Student: The target is a type II toxin-antitoxin system VapC family toxin from Cyanophyceae, numbered from 1 along the chain: MNVYVVDTHALAWFIGEDSRLSLQAEKILKGGELGTTQVLVPTLVLAEITHLVQKKRINVGIETVIERIDQSNGFTIIAFDFPILKAMLELPDCWDIHDRIIAATSLYYQAVLITRDNILRSYKNLNTIWD
The starting binder is a nanobody, also numbered straight along its chain: DVQLVESGGGLVQPGGSLRLSCAASGRTFRVLAMGWFRQAPGKEREFVVAIDITGKTKDAVSLEGRFTISRDNAKNTVYLQINSLRPEDTAVYYCASSRFNKIKNFSSESDYDYWGQGTLVTVSS

Co-folded model of the target and the binder:
Amino acid sequence: MNVYVVDTHALAWFIGEDSRLSLQAEKILKGGELGTTQVLVPTLVLAEITHLVQKKRINVGIETVIERIDQSNGFTIIAFDFPILKAMLELPDCWDIHDRIIAATSLYYQAVLITRDNILRSYKNLNTIWD
Amino acid sequence: DVQLVESGGGLVQPGGSLRLSCAASGRTFRVLAMGWFRQAPGKEREFVVAIDITGKTKDAVSLEGRFTISRDNAKNTVYLQINSLRPEDTAVYYCASSRFNKIKNFSSESDYDYWGQGTLVTVSS
């Protein structure tokens, strides 16, 4: 069984029940809530969701999001620490810093990254999934 | 599949200390939640302590904090430090791992997918 890392938009669309979330990503994230799949949630992803809530792109407060994730057996919150930073340094320095951190988290845990981002999906050393 | 190999068991005197090791291979250690169980002669195997992939730990309340788990991701190894050993700690100690990080309920054997062969700890009275 694979371990997954979720990026910011995928998680936001999952919580907001947004139709932009692919059927495959929805299935995996639902498994995270049910405890049938392992989904890692970077703390950076949660920080970015706070920004989306402030822009009223999600009608759910960050505390509710964190509680929902913490109560789900398949979700694990992962801090950005020095080992992940070391993995980040191996990624292209021209990438957006948020993408580098999220991708580095996926590489460190040898996980599959749930992302729609075409730049990340085209990178040969990164396992990704969307549809 | 995951292979787990315990080591460090042996004979110790009451009041002593012992450190057990569990080397993991097969799957990436970083995504495994790890636990220690023990089975005394004639008794059911019981939960001792667990550690999740983030380093958060849970221990059996009845063991009074004498058992400490730690992990070293660089060495693919989990450790069990046992302090203030008592004769009733005599048991075979088992390392176990879970594919899922169910940090809220690590006290049940059914939460663990892979098990080591065990290492015997004997506390002489």
């Amino acid at each position: 069984m694979n371990v997954y890392v979720v990026d910011t938009h995928a998680l936001a669309w999952f919580i907001g029940e947004d139709s932009r979330l692919s059927l495959q990503a929805e299935k995996i994230l639902k498994g995270g809530e049910l405890g049938t799949t392992q989904v890692l949630v970077p703390t950076l992803v949660l920080a970015e969701i706070t920004h989306l809530v402030q822009k009223k792109r999600i009608n759910v407060g960050i505390e509710t999001v964190i509680e929902r994730i913490d109560q789900s057996n398949g979700f694990t919150i992962i801090a950005f620490d020095f080992p992940i930073l070391k993995a980040m340094l191996e990624l292209p320095d021209c990438w957006d810093i948020h993408d580098r951190i999220i991708a580095a988290t996926s590489l460190y845990y040898q996980a599959v990254l749930i992302t729609r981002d075409n730049i990340l999906r085209s990178y040969k050393n990164l396992n990704t999934i969307w549809d | 599949d995951v292979q787990l190999v315990e080591s460090g068991g042996g004979l110790v005197q009451p009041g002593g200390s012992l450190r057990l090791s569990c080397a993991a291979s097969g799957r990436t250690f970083r995504v495994l939640a790890m636990g220690w169980f023990r089975q005394a002669p004639g008794k059911e195997r019981e939960f001792v302590v667990a550690i999740d992939i983030t380093g958060k730990t849970k221990d059996a309340v009845s063991l009074e904090g004498r058992f400490t788990i730690s992990r070293d991701n660089a060495k693919n190894t989990v450790y069990l430090q046992i302090n203030s050993l008592r004769p009733e700690d005599t048991a075979v100690y088992y390392c176990a791992s879970s594919r899922f990080n169910k940090i809220k309920n690590f006290s049940s054997e059914s939460d663990y997918d892979y098990w080591g062969q065990g290492t015997l700890v004997t506390v002489s009275s």
Every structure and every outcome we discuss is a computer prediction; no binding has been measured. First edit, on the starting design: T54->S. Is the candidate a tighter or a looser binder of the target?

Tutor: Looser, and by a large margin in the prediction. T54 sits in CDR2, one of the nanobody's three binding loops, and makes only light contact with T76, I77 and I78 on a target strand. With S54 the model finds no placement it trusts. The swap removes one methyl group and keeps the hydroxyl, so contacts this slight don't explain so large a drop. The starting design remains the current lead.

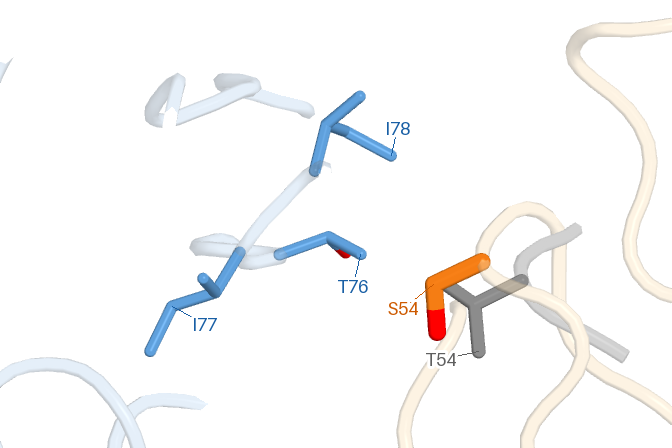
Binder edit T54->S, with the old side chain in gray, the new one in orange and target residues T76, I77 and I78 in blue. Each close-up shows one of several predicted models, with close polar atoms joined by dashes; the description keeps to bonds found in a majority of the models.

Student: Thinking about I53->L, next door in CDR2. Worth it?

Tutor: Probably not; binding is predicted to fall a long way. I53 rests against the target's T76 and I78, a small greasy patch on the strand. L53 leaves the model without a dependable pose. Leucine is just as greasy and the same size, so the likely issue is shape: isoleucine branches closer to the backbone. The lead is unchanged.

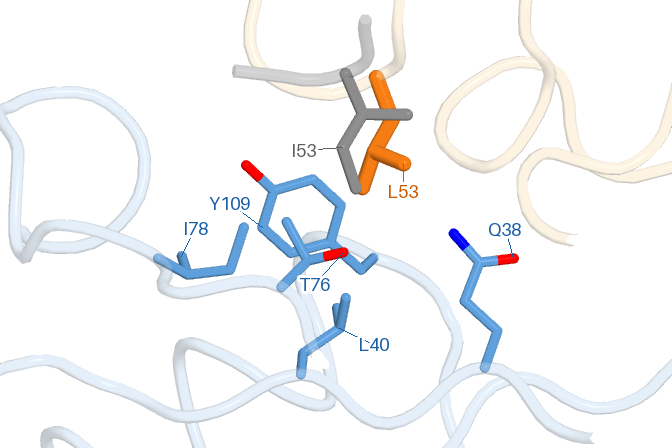
Binder edit I53->L beside target residues Q38, L40, T76, I78 and Y109.

Student: Now CDR3. Assuming F100->Y were built, would it beat the current lead at binding the target?

Tutor: Most likely, yes; the prediction is plainly better. F100 lies against the target's T36, T37 and Q38. Y100 touches less, just brushing G35 and Q38, while the binder's N101 now nestles against Q38 and K104 loses its hydrogen bond to the backbone of Q71. The contact list doesn't account for the gain. One possible reason is that tyrosine's hydroxyl is more at home than a bare ring in such polar surroundings. Y100 is carried forward in the new lead.

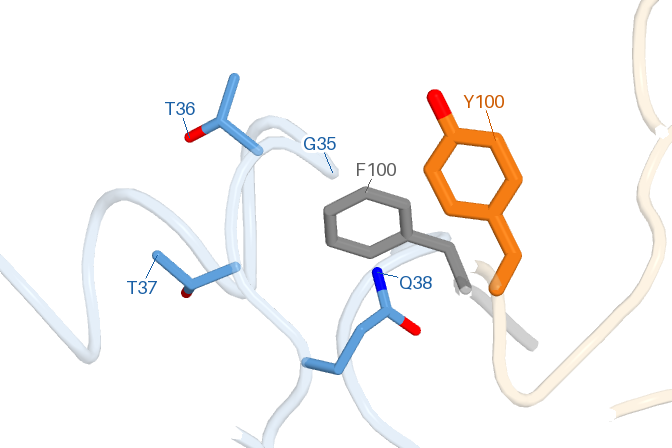
Binder edit F100->Y beside target residues G35, T36, T37 and Q38.

Student: Classify the effect of V31->Q, in CDR1, as increased, decreased or unchanged binding.

Tutor: Unchanged, as far as the prediction can tell. V31 makes greasy contact with the target's V3 and Y109. Q31 stays against V3 but trades the Y109 contact for side-chain hydrogen bonds to the backbone of Y109 and Q110. Perhaps the polar gain and the greasy loss roughly cancel. Since it is no better, the lead keeps V31.

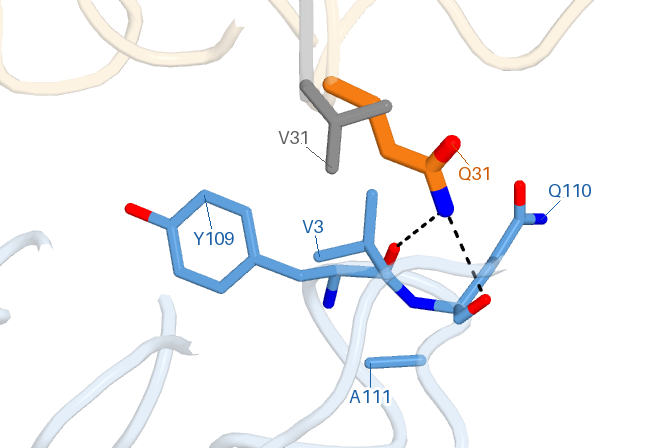
Binder edit V31->Q beside target residues V3, Y109, Q110 and A111.

Student: How do three CDR1 edits together look for binding: T28->A, R30->K and V31->L?

Tutor: Poor; predicted binding deteriorates sharply, with no reliable pose. In the lead, T28 hydrogen-bonds to the target's Q110, R30 bonds to the backbone of Y108 and lies along Y108 and Y109, and V31 covers V3 and Y109. Alanine cannot replace threonine's hydrogen bond, which may contribute. Still, three edits arrived at once, so none can be singled out. The lead stands.

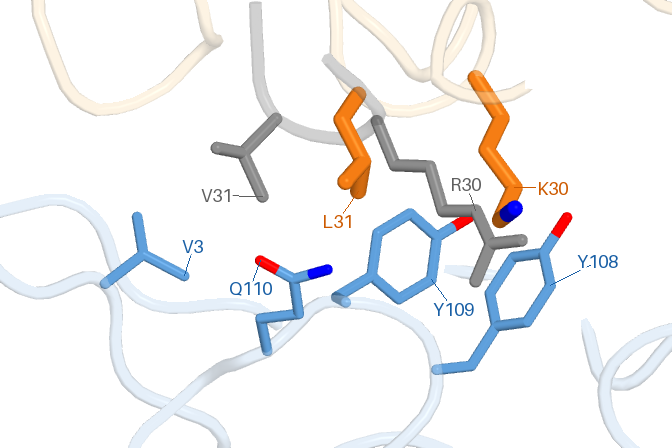
Binder edits V31->L and R30->K beside target residues V3, Y108, Y109 and Q110.

Student: Suppose R30->I were introduced on its own. What would happen to binding?

Tutor: It would probably weaken, and the predicted loss is large. This tests R30 alone. Its side chain hydrogen-bonds to the backbone of the target's Y108 and rests on both Y108 and Y109. Isoleucine has no charge and cannot make that bond, which probably matters here, and the model no longer settles on a credible pose. R30 stays in the lead.

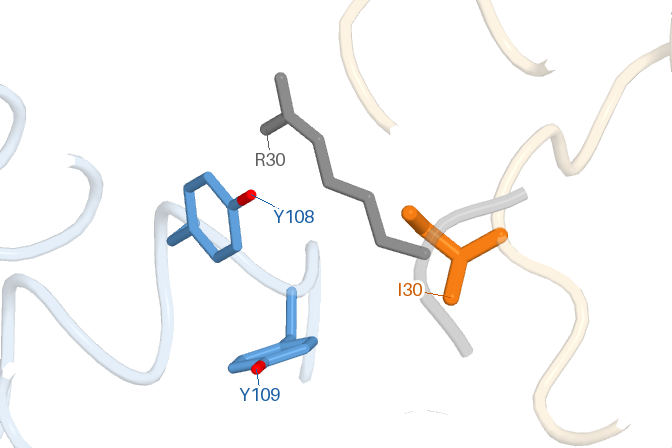
Binder edit R30->I, laid onto the earlier design's pose, beside target residues Y108 and Y109.

Student: Back in CDR3, is the K104->Y candidate a tighter or a looser binder than the current lead?

Tutor: Looser, by a wide margin in the prediction. In the lead, K104 lies against N73 in a target loop. Y104 swaps a flexible, charged chain for a rigid aromatic ring, and the pose loses all confidence. My inference is that the ring suits this polar spot badly, though one contact is thin evidence for such a big fall. K104 remains.

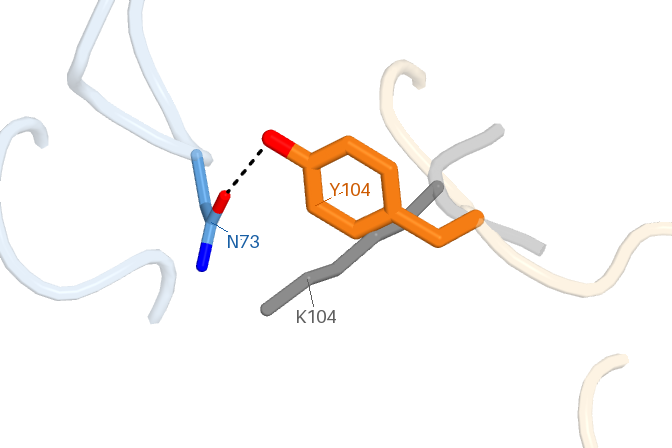
Binder edit K104->Y beside target residue N73.

Student: Thinking about T54->S, Y100->R and D113->A together on the current lead. Worth it?

Tutor: Probably not; binding is predicted to fall, though this time the model still offers a pose. S54 keeps a light touch on T76 and I77 but loses I78. R100 settles against Q38, and R99 gains a hydrogen bond from its own backbone to Q38. K104, however, comes away from N73. D113, in CDR3, has no steady target contact before or after its change. Losing the K104 contact may be part of the cost, but the three edits can't be separated. The lead is unchanged.

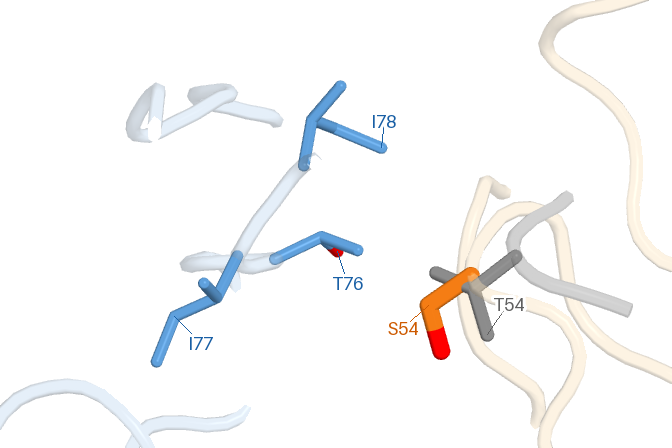
Binder edit T54->S, from the candidate that also carries Y100->R and D113->A, beside target residues T76, I77 and I78.

Student: Assuming R30->L were built, would it beat the current lead?

Tutor: Probably not; it is predicted to fall far short. As with isoleucine, leucine offers grease where arginine offered charge and a hydrogen bond to the backbone of Y108, and again no trustworthy pose emerges. Two uncharged replacements failing alone suggests that the polar, charged end of R30 matters. The lead keeps it.

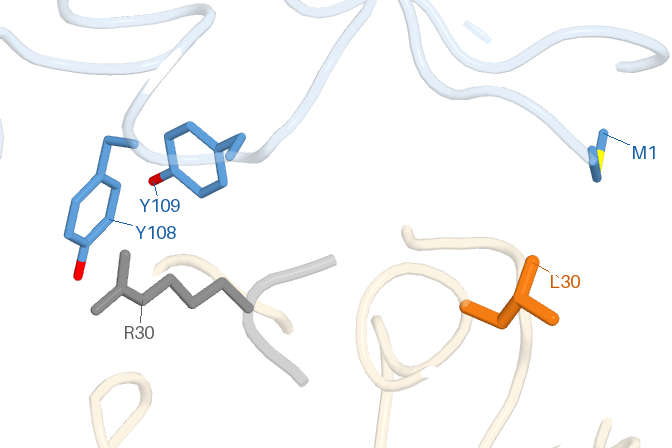
Binder edit R30->L, laid onto the earlier design's pose, beside target residues M1, Y108 and Y109.

Student: Classify the effect of N101->T, in CDR3, on binding.

Tutor: Decreased, by a plain margin in the prediction. On paper T101 looks well connected: it keeps the backbone hydrogen bond to the target's Q38, adds side-chain bonds to Q38 and T76, and reaches V3 and L40. N101 has only the backbone bond and its contact with Q38. The contacts therefore don't explain the loss, and they are a reminder that a longer list need not mean a better prediction. N101 stays.

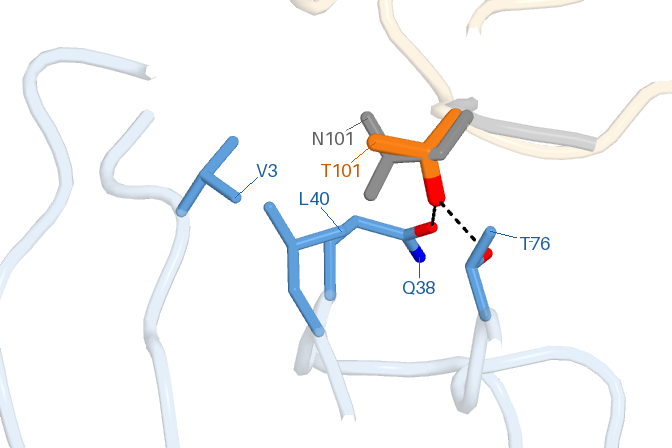
Binder edit N101->T beside target residues V3, Q38, L40 and T76.

Student: How does a set spanning all three loops look: R27->K, I53->E and Y100->F?

Tutor: Poor; predicted binding drops steeply and the pose is lost. R27 in CDR1 hydrogen-bonds to the backbone of the target's M1, I53 covers T76 and I78, and Y100 lightly meets G35 and Q38. A likely contributor is E53, which puts a negative charge where a greasy side chain had lain against I78. The edits came as a set, though, so that stays a suspicion. The lead is unchanged.

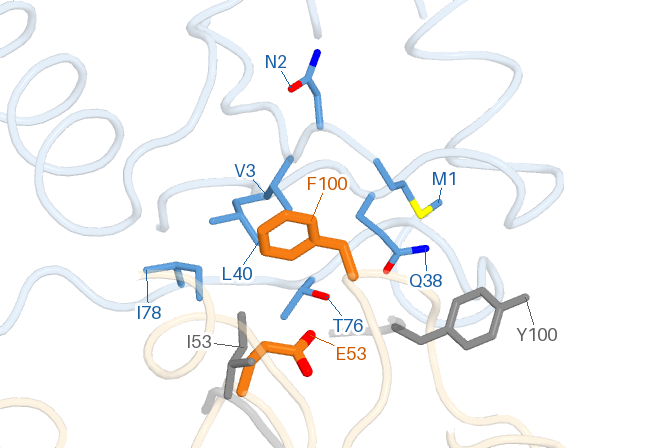
Binder edits Y100->F and I53->E, laid onto the earlier design's pose, beside target residues M1, N2, V3, Q38, L40, T76 and I78.

Student: Suppose V31->Q, Y100->R and D113->A were introduced together. What would happen to binding?

Tutor: It would likely improve, and the predicted gain is large. Q31 sits against V3 and hydrogen-bonds to the backbone of Y109 and Q110. R100 reaches the backbone of G35 and N73 with hydrogen bonds and lies on Q38, where Y100 had only grazed G35 and Q38. I53 also picks up Y109, and R99's backbone bonds to Q38. Position 113 still has no steady contact. Arginine's long, polar side chain plausibly helps in this loop region, but the credit belongs to the trio. All three edits enter the new lead.

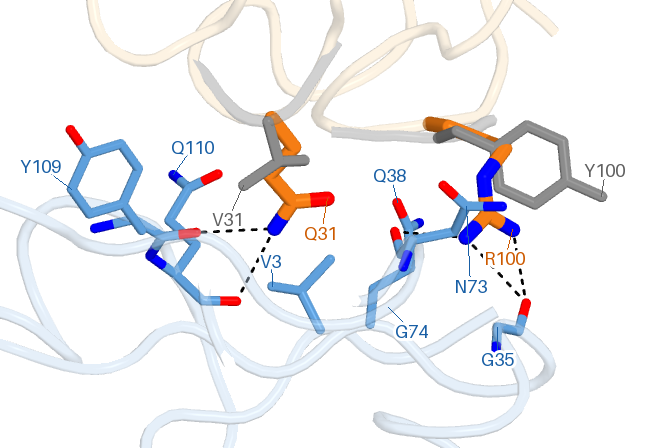
Binder edits V31->Q and Y100->R beside target residues V3, G35, Q38, N73, G74, Y109 and Q110.

Student: On that lead, is a candidate with R30->S, I53->T and R99->I tighter or looser?

Tutor: Looser, by a large predicted margin, with no pose to rely on. R30 bonds to the backbone of Y108, I53 covers T76, I78 and Y109, and R99 meets Q38 through its backbone. Serine is short and uncharged, and threonine is smaller and less greasy than isoleucine, so both probably give up useful contact. Their shares can't be divided. The lead holds.

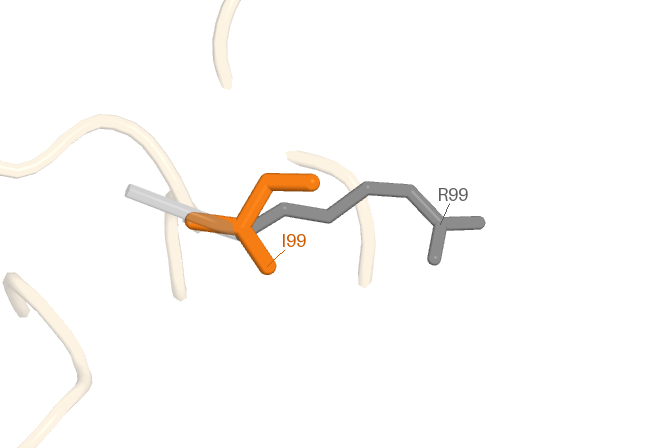
Binder edit R99->I, laid onto the earlier design's pose, with no target residue close enough to be drawn.

Student: Thinking about R27->K alone. Worth it?

Tutor: Not for binding; no real change is expected. R27 now only grazes the target's M1, and K27 instead forms a hydrogen bond from its backbone to Q110. Both side chains are positively charged, which may be why the swap matters so little. The lead keeps R27.

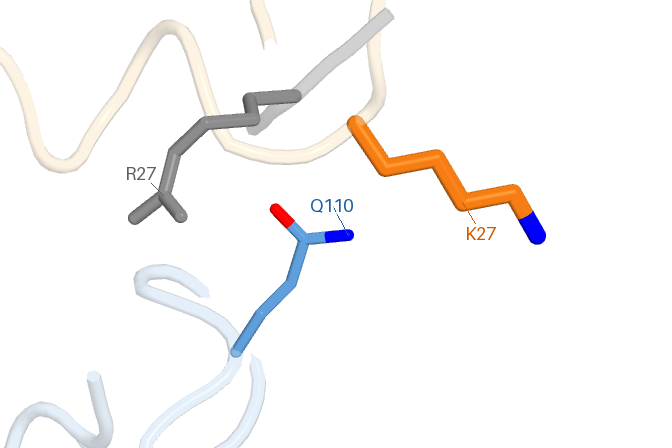
Binder edit R27->K, with the old binder laid onto the new pose, beside target residue Q110.

Student: Assuming R30->H, Q31->L and K104->V were built together, would they beat the current lead?

Tutor: Probably not; the candidate is predicted to fall far short, again without a convincing pose. At stake are R30's bond to the backbone of Y108, Q31's bonds to the backbone of Y109 and Q110, and K104's contact with N73. Leucine cannot make Q31's hydrogen bonds, and valine lacks lysine's charge and length. Either could contribute, but nothing isolates them. The lead is unchanged.

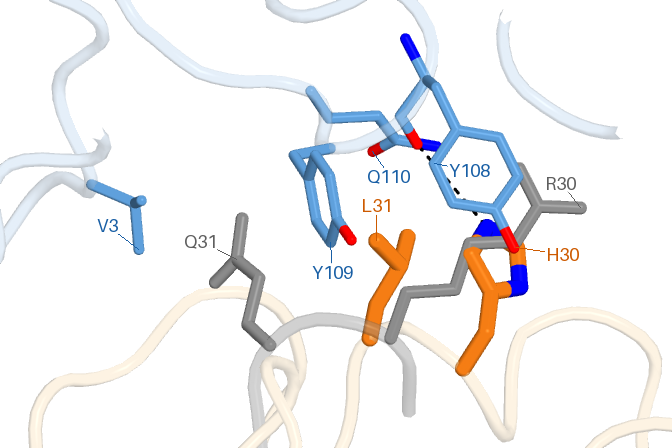
Binder edits Q31->L and R30->H beside target residues V3, Y108, Y109 and Q110.

Student: T54->S again, now alone on this lead. Increased, decreased or unchanged?

Tutor: Increased, by a plain margin in the prediction. S54 makes the same light contacts with T76, I77 and I78 as T54 did. The differences lie nearby: I53 now also reaches L40 and N101 reaches V3, while R99 loses its backbone bond to Q38. Perhaps the smaller side chain lets its neighbors settle more closely. The same edit looked far worse on the starting design, so its value seems to depend on the rest of the binder. S54 joins the lead.

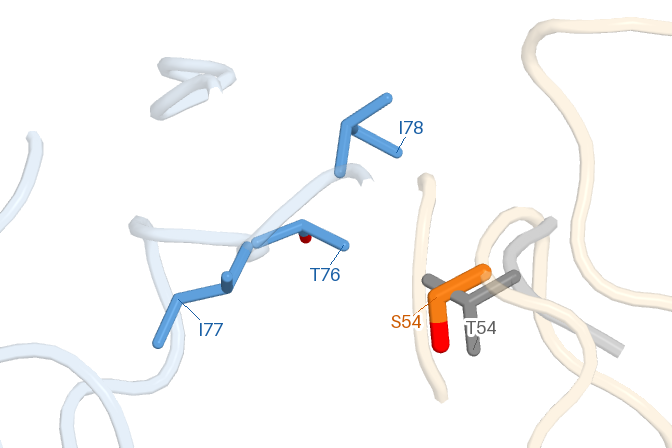
Binder edit T54->S beside target residues T76, I77 and I78.

Student: So which design finishes best?

Tutor: This last one, predicted to bind far better than the start. It carries V31->Q, T54->S, F100->R (by way of tyrosine) and D113->A: DVQLVESGGGLVQPGGSLRLSCAASGRTFRQLAMGWFRQAPGKEREFVVAIDISGKTKDAVSLEGRFTISRDNAKNTVYLQINSLRPEDTAVYYCASSRRNKIKNFSSESDYAYWGQGTLVTVSS

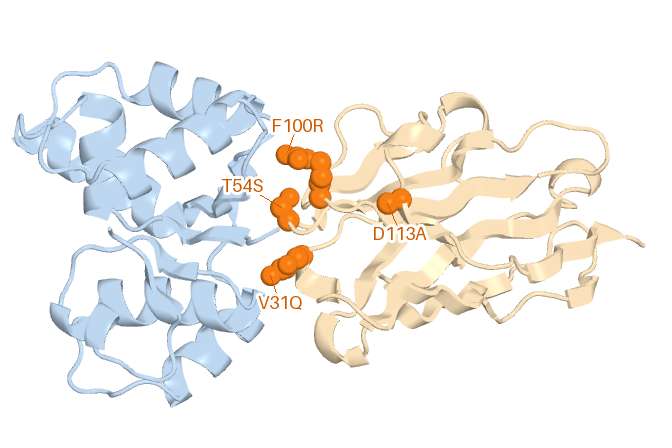
The whole final complex, with the target in pale blue, the binder in pale orange and the side chains that differ from the start as orange spheres.

Student: What does this target want from a binder, then?

Tutor: The predictions favor an arginine at 30, bonded to the backbone of Y108. Isoleucine and leucine each failed there alone; lysine, serine and histidine failed only in company, so they are less clearly ruled out. At 53 they favor isoleucine against L40, T76, I78 and Y109. Leucine failed alone, while glutamate and threonine failed within sets.

In CDR3, keep N101 at Q38 and V3, since threonine did worse, and K104 beside N73, where tyrosine failed alone and valine in a set. At 100, near G35 and Q38, tyrosine beat phenylalanine. Arginine belongs to the best design, but it also appeared in a losing trio, so its own share is unproven. Glutamine at 31 is neutral alone and part of a winning trio; leucine there lost twice, both times in company.

Position 27 tolerates lysine, 54 depends on its surroundings, and the effect of 113 was never isolated. Above all, the predictions warn against trading R30's charge for grease, or disturbing the greasy fit of I53.